Q: An arginine on a loop stands out in this target site, where acidic side chains mingle with hydrophobic ones. The target is an N-acetyltransferase domain-containing protein: MNDADNVKADSVNEDAVNEDPSRTRPAIVISPIGDADAGEVLTVQRAAFVSEAAIYGSVDMPPLTQTLSELEAELRSESGLTARIDGRLVGAIRYVEKDGLLLIGRIAIAPDMQGEGIGRLLLESAEKASGADVAELFTGSLSEANIRLYESCGYEEHERVPDGDGTAQVFLRKNLRAG

The starting design, to which the changes apply, is a 70-residue minibinder: MMNIKELKKKMRSLSSTEQRILIRQYYKYGGDVEITKEIDDDGNVTTKIIVYDAKDPSKYFEETFKYTKK

Here is the predicted structure of the unmutated complex.
Amino acid sequence: MNDADNVKADSVNEDAVNEDPSRTRPAIVISPIGDADAGEVLTVQRAAFVSEAAIYGSVDMPPLTQTLSELEAELRSESGLTARIDGRLVGAIRYVEKDGLLLIGRIAIAPDMQGEGIGRLLLESAEKASGADVAELFTGSLSEANIRLYESCGYEEHERVPDGDGTAQVFLRKNLRAG
Amino acid sequence: MMNIKELKKKMRSLSSTEQRILIRQYYKYGGDVEITKEIDDDGNVTTKIIVYDAKDPSKYFEETFKYTKK
């Protein structure tokens, strides 16, 4: 049983004559990334990673320096998903399957849409689409909100790798075949 | 040992997943890094990453990523 069903079954829903339930929560549409999505993906990616630049004090990081042509090349080889609300791209994720691992990266959510569960939905959608046994992602050690999100999605810290400036990259894994 | 700014320049063409592997191994091995990316006539992509040990050049990490055109 999920919380949405409980809310609908609550006494609040007894007077449903005047409301269109489909209009109270805009639908989030998950779709595979296509070649035509590159511009919108880059736009959301750059907007989303500005907060990481503020945390670490530098814009010199790959999600912010990647060019359109480099992203277009990446999209020809890597898989990914978009999240759209009313046609607007509001989130994206990229991933690769290799040696039984689902390697997840570049989770980006439009700044005005953060905190709405889109990142969790993208992660879950990538996991469900994969035949891999284990998913792995990473984030910087100062990215506490990201770490909390990933832990809430079932990821556990697997390794820390020093980043040469007093921070570390934190690698987290989730067993996708747990029953 | 290659500094992190040089590494970032070398890895600009890599995907986020490829970059994670490279950075992870760079801090483990500490030596030079080689990156090769090739796209064949059918659009298939092969990326090869080599990270050498800073103290023993006969030791290295190597990984290859192969992608078929979507």

What kind of evidence is there about the pair?

A: All structures and outcomes here, including anything involving that arginine, the target's Arg106, come from a structure prediction model, and real binding may differ.

Q: Does the binder attach better after changing Ser16 to Asn, in its second helix?

A: No, it is predicted to attach about as before, so serine stays. Serine rests against target Arg106. The longer asparagine also reaches target Gly105 and Phe138, but the binder shifts, and gains and losses elsewhere appear to cancel.

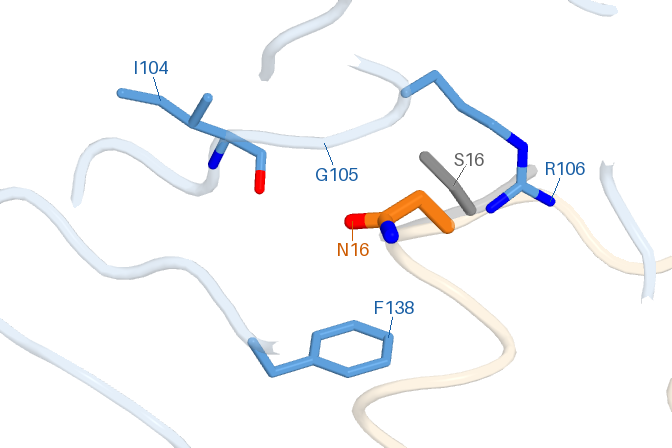
Ser16 to Asn, with the old side chain gray, the new one orange, and target Gly105, Arg106 and Phe138 blue. Throughout, dashed lines are the polar contacts of just the one model drawn; the description keeps to bonds found in a majority of the models.

Q: Arg24 to Glu, further along that helix: keep or toss?

A: Toss; predicted binding worsens. Arginine forms salt bridges with target Glu136 and Glu159 and lies against Phe171. The variant cannot be placed reliably, plausibly because those glutamates repel another negative charge.

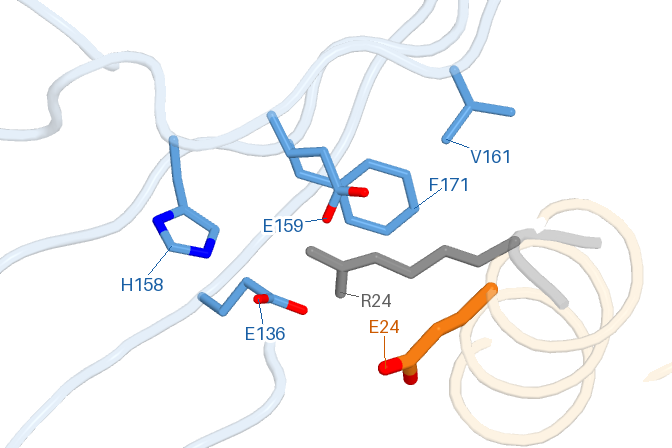
Arg24 to Glu, with target Glu136, Glu159 and Phe171.

Q: How does Ser15 to His, in the loop before that helix, affect the favourability of binding?

A: It goes down in the model. Serine fits against target Glu74 and hydrogen-bonds to Glu78. Histidine yields no dependable arrangement, which suggests its ring is too bulky here.

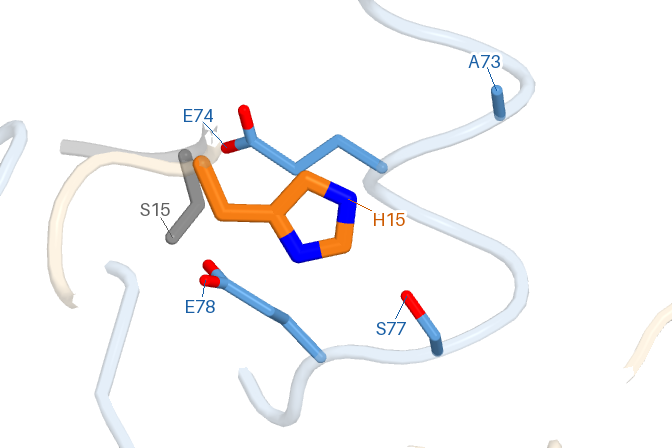
Ser15 to His, with target Glu74 and Glu78.

Q: Any benefit from Thr17 to Leu in the second helix, together with Lys48 to Thr in the second strand?

A: None; the pair is a predicted liability. Thr17 hydrogen-bonds to target Glu78 and touches Val96 and Leu103, while Lys48 has no lasting partner. The variant's placement is uncertain, and neither change can be blamed alone.

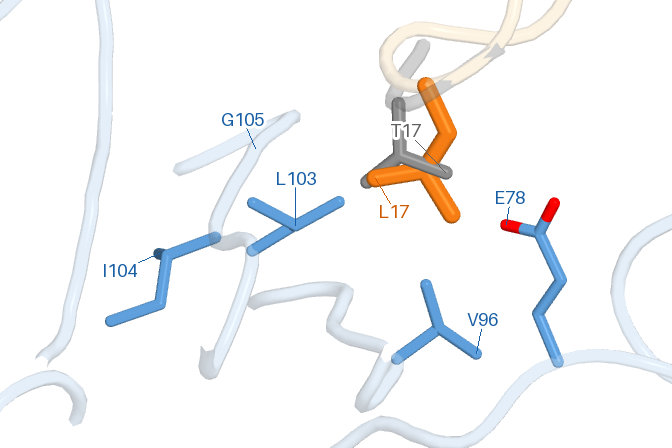
Thr17 to Leu, with target Glu78, Val96 and Leu103.

Q: Does Arg20 to Thr, in the second helix, make the binder attach better?

A: No, it is expected to attach less well. Arginine stretches across target Leu103, Leu137, Phe138 and Phe171 and hydrogen-bonds to the backbone of Ile104 and Glu136. Threonine probably cannot span that surface, and no clear binding position emerges.

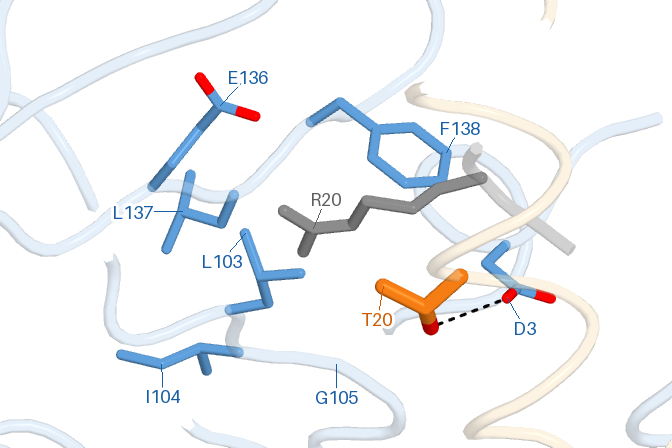
Arg20 to Thr, with target Leu103, Ile104, Glu136 and Phe138.

Q: Ser13 to Gly, in the loop between the helices: keep or toss?

A: Keep; predicted binding improves, and this becomes the working design. Serine has no steady contact. Glycine only grazes target Glu70, but the binder's neighbouring Arg12 gains a salt bridge to that glutamate. Glycine's backbone freedom may let the loop settle more comfortably.

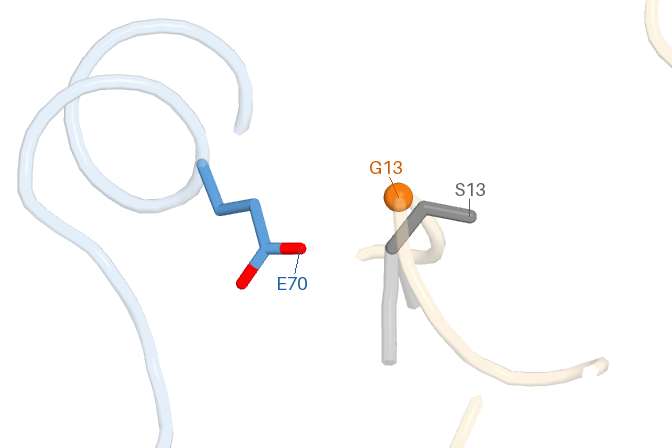
Ser13 to Gly, with target Glu70.

Q: What happens to the favourability of binding with Arg20 to Glu plus Lys70 to Phe, at the binder's tail?

A: It is computed to fall. Arg20's hydrogen bond to the target's Ile104 backbone disappears, and glutamate, though touching Phe138 and Phe171, sits near the like charge of Glu136. Phenylalanine, unlike the unengaged lysine, reaches target Tyr95, Val96 and their surroundings. The binder also shifts, parting its Lys8 from target Asp60. Repulsion is a plausible cause, but the changes aren't separated.

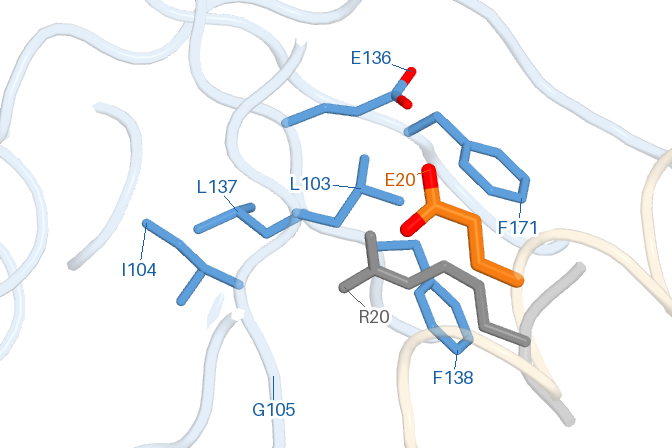
Arg20 to Glu, with target Glu136, Phe138 and Phe171.

Q: Any benefit from Met11 to Trp, in the first helix?

A: None; it is a large predicted liability. Methionine just brushes target Pro62, and with tryptophan the binder finds no convincing position. A light contact apparently need not mean room for a rigid double ring.

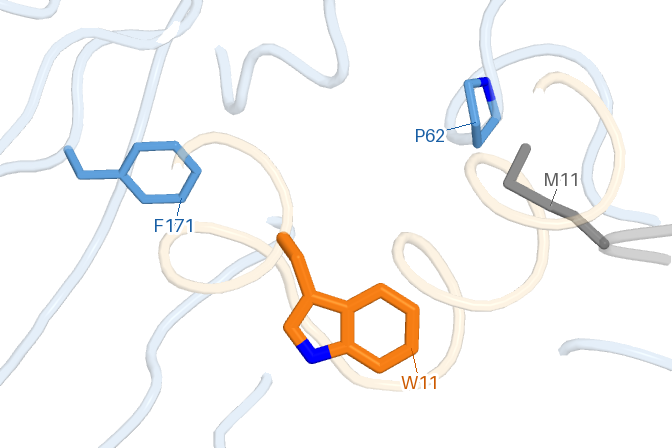
Met11 to Trp, with the variant laid onto the earlier design's pose beside target Pro62 and Phe171.

Q: Does the working design attach better with Thr17 to Leu alone?

A: Yes, it is predicted to, and leucine is carried forward. It gives up threonine's hydrogen bonding to target Glu78 but stays against Val96, a suitably hydrophobic partner. The binder shifts: its Ile4, Met11 and Arg12 settle against target Asp163, Pro62 and Thr65 respectively, while its Lys8 leaves target Asp60. The gain may come from that repositioning. The earlier leucine variant also had Ser13 and Thr48, so context seems to matter.

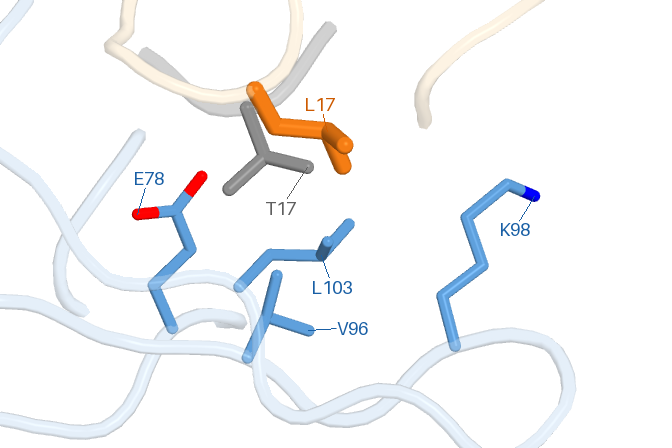
Thr17 to Leu, with target Glu78, Val96, Lys98 and Leu103.

Q: Arg24 to Lys: keep or toss?

A: Either; modelled binding is about the same, and arginine stays. Lysine loses the salt bridge to target Glu136 but still pairs with Glu159 and touches Phe171. A long, positive side chain seems sufficient.

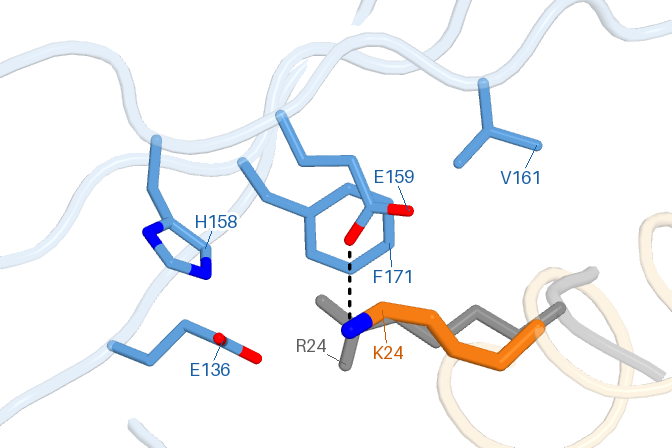
Arg24 to Lys, with target Glu136, Glu159 and Phe171.

Q: How does Lys37 to Arg, in the first strand, affect the favourability of binding?

A: It is essentially unaffected in the prediction, so lysine remains. Both positive side chains form a salt bridge with target Glu70.

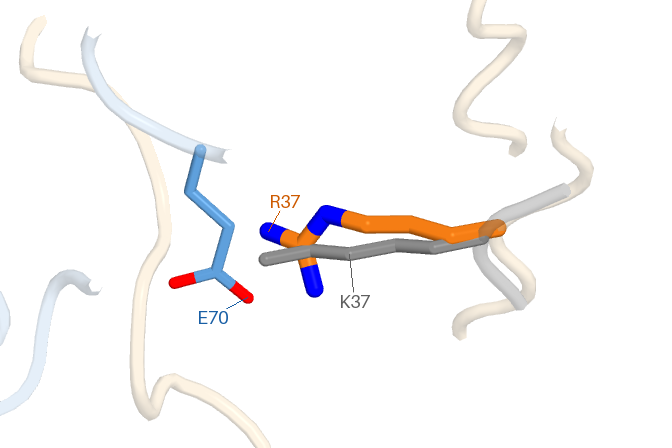
Lys37 to Arg, with target Glu70.

Q: Any benefit from Ser15 to Arg?

A: None; predicted binding is far worse. Serine sits against target Glu74, so a positive charge might look attractive, yet the variant has no reliable placement. As with histidine, size is the likely problem.

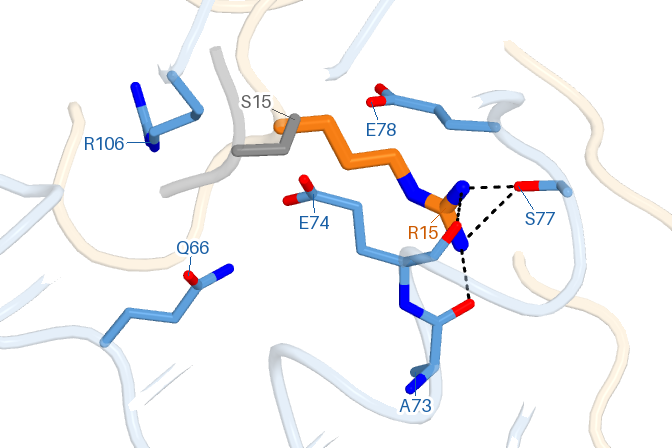
Ser15 to Arg, with target Glu74, Glu78 and Arg106.

Q: Is attachment better after Arg24 to Trp?

A: No, it is expected to be much weaker. The salt bridges to target Glu136 and Glu159 vanish, and tryptophan holds no steady contact, even with Phe171. Together with the glutamate and lysine variants, this points to a need for positive charge.

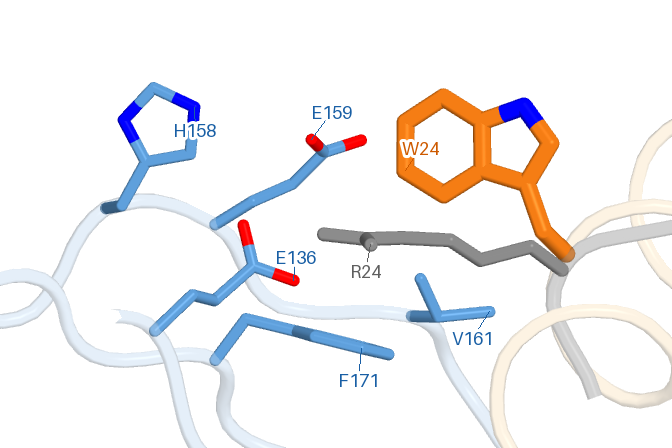
Arg24 to Trp, with target Glu136, Glu159 and Phe171.

Q: Lys8 to Arg in the first helix, with Gln19 to Glu in the second: keep or toss?

A: Keep; computed binding improves, and both enter the working design. Glutamate retains glutamine's packing against target Pro62 and Phe138 and turns its hydrogen bond with Arg106 into a salt bridge. Position 8 trades a salt bridge with target Asp165 for contact with target Asp60, and binder Arg20 gains a hydrogen bond to the target's Glu136 backbone. The new charge pair is an appealing explanation, but neither change is tested alone.

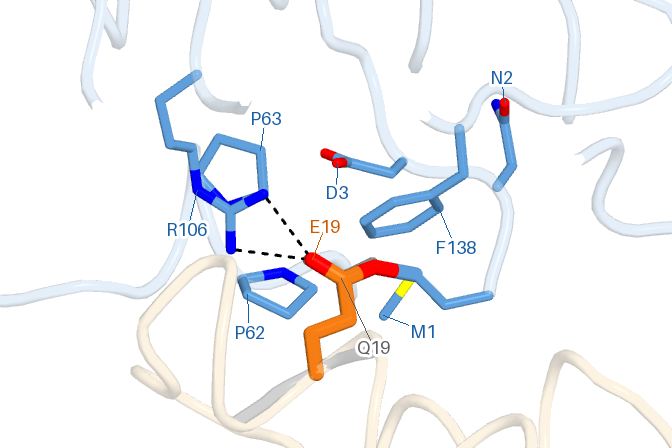
Gln19 to Glu, with target Pro62, Arg106 and Phe138.

Q: How does favourability respond to Glu34 to Asp with Lys37 to Arg, both in the first strand?

A: It hardly moves in the model, and neither is adopted. Position 34 has no stable target contact either way. Arginine adds packing against target Glu70 but otherwise repeats lysine's salt bridge.

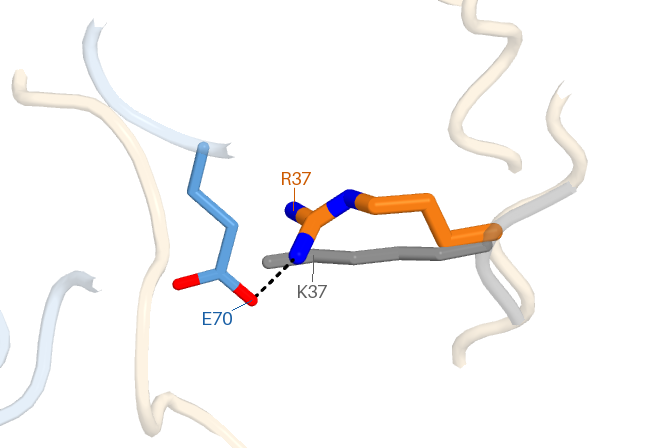
Lys37 to Arg, beside target Glu70.

Q: Any benefit from Gly13 to Leu?

A: None; it is a severe predicted liability. Glycine's backbone now hydrogen-bonds to target Thr65, whereas leucine holds on to nothing. The binder's Arg8, Leu14 and Lys37 also lose their contacts with target Asp60, Arg106 and Glu70 respectively. The loop probably needs a shape that glycine adopts more easily than serine or leucine.

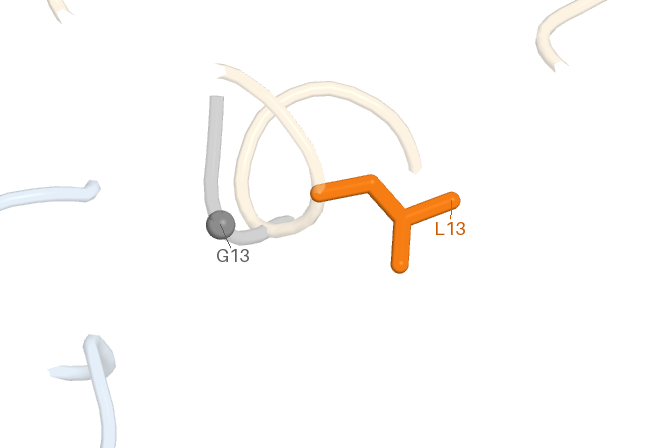
Gly13 to Leu, with the old binder laid onto the new pose and no target residue close enough to draw.

Q: Does Tyr27 to Lys, late in the second helix, improve attachment?

A: No, predicted attachment is about as before, so tyrosine stays. Its ring lies on target Val161 and Pro162. Lysine keeps the Val161 contact, pairs with target Glu159 and hydrogen-bonds to the Arg160 backbone. Polar contacts seem to compensate for the lost ring packing.

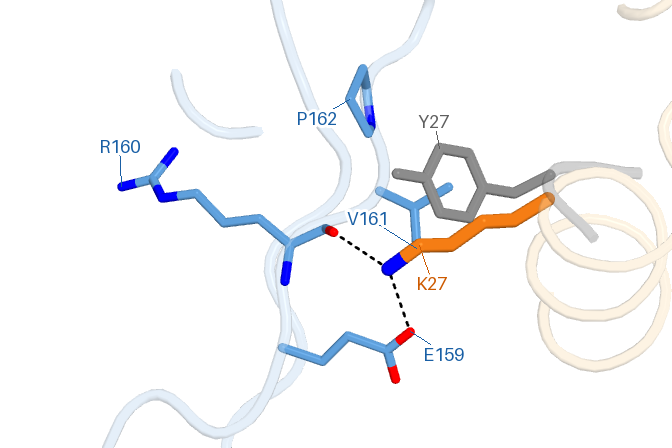
Tyr27 to Lys, with target Glu159, Arg160, Val161 and Pro162.

Q: Ile39 to Leu in the first strand, with Lys48 to Thr: keep or toss?

A: Either; expected binding is about the same, and the working design stands. Neither position engages the target steadily, before or after. Contacts therefore don't explain why Lys48 to Thr fares poorly alongside Thr17 to Leu.

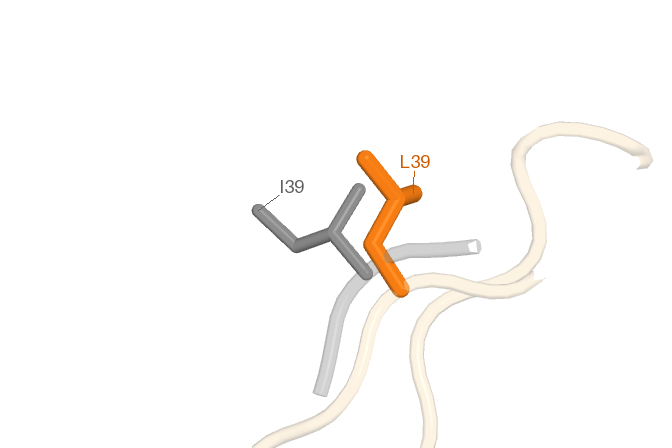
Ile39 to Leu, with no target residue close enough to draw.

Q: Which design is best overall?

A: The one carrying Lys8 to Arg, Ser13 to Gly, Thr17 to Leu and Gln19 to Glu. It is predicted to bind far better than the start, with a confidently modelled interface. Its sequence is: MMNIKELRKKMRGLSSLEERILIRQYYKYGGDVEITKEIDDDGNVTTKIIVYDAKDPSKYFEETFKYTKK

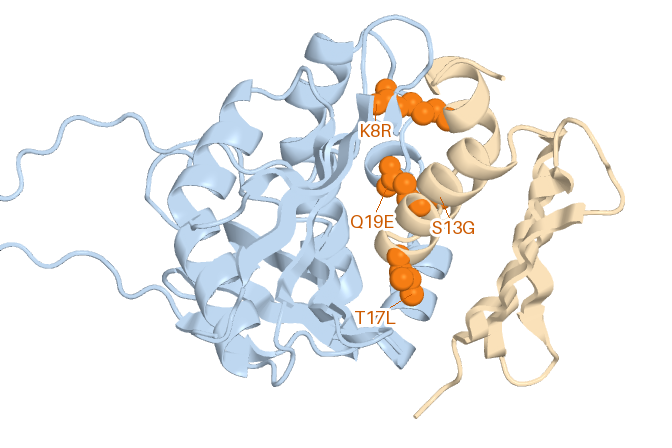
The whole final complex, with the target pale blue, the binder pale orange, and side chains that differ from the start as orange spheres.

Q: What does this target want from a binder?

A: The predictions favor an interface carried by the binder's second helix and the loop before it. Arg20 lies across target Leu103, Phe138 and Phe171 while bonding to the backbone, and a positive side chain at 24 meets the acidic patch of target Glu136 and Glu159. Leucine at 17 suits target Val96, at least alongside Gly13. Glutamate at 19 complements target Arg106, though its support comes only together with Arg8. There is latitude at 27, for tyrosine or lysine, and at 37, where lysine or arginine pairs with target Glu70.

In the loop, the predictions favor small residues: glycine at 13 and serine at 15. They argue against bulk at either, tryptophan at 11, replacing Arg20 with a short or acidic side chain, and removing the positive charge at 24.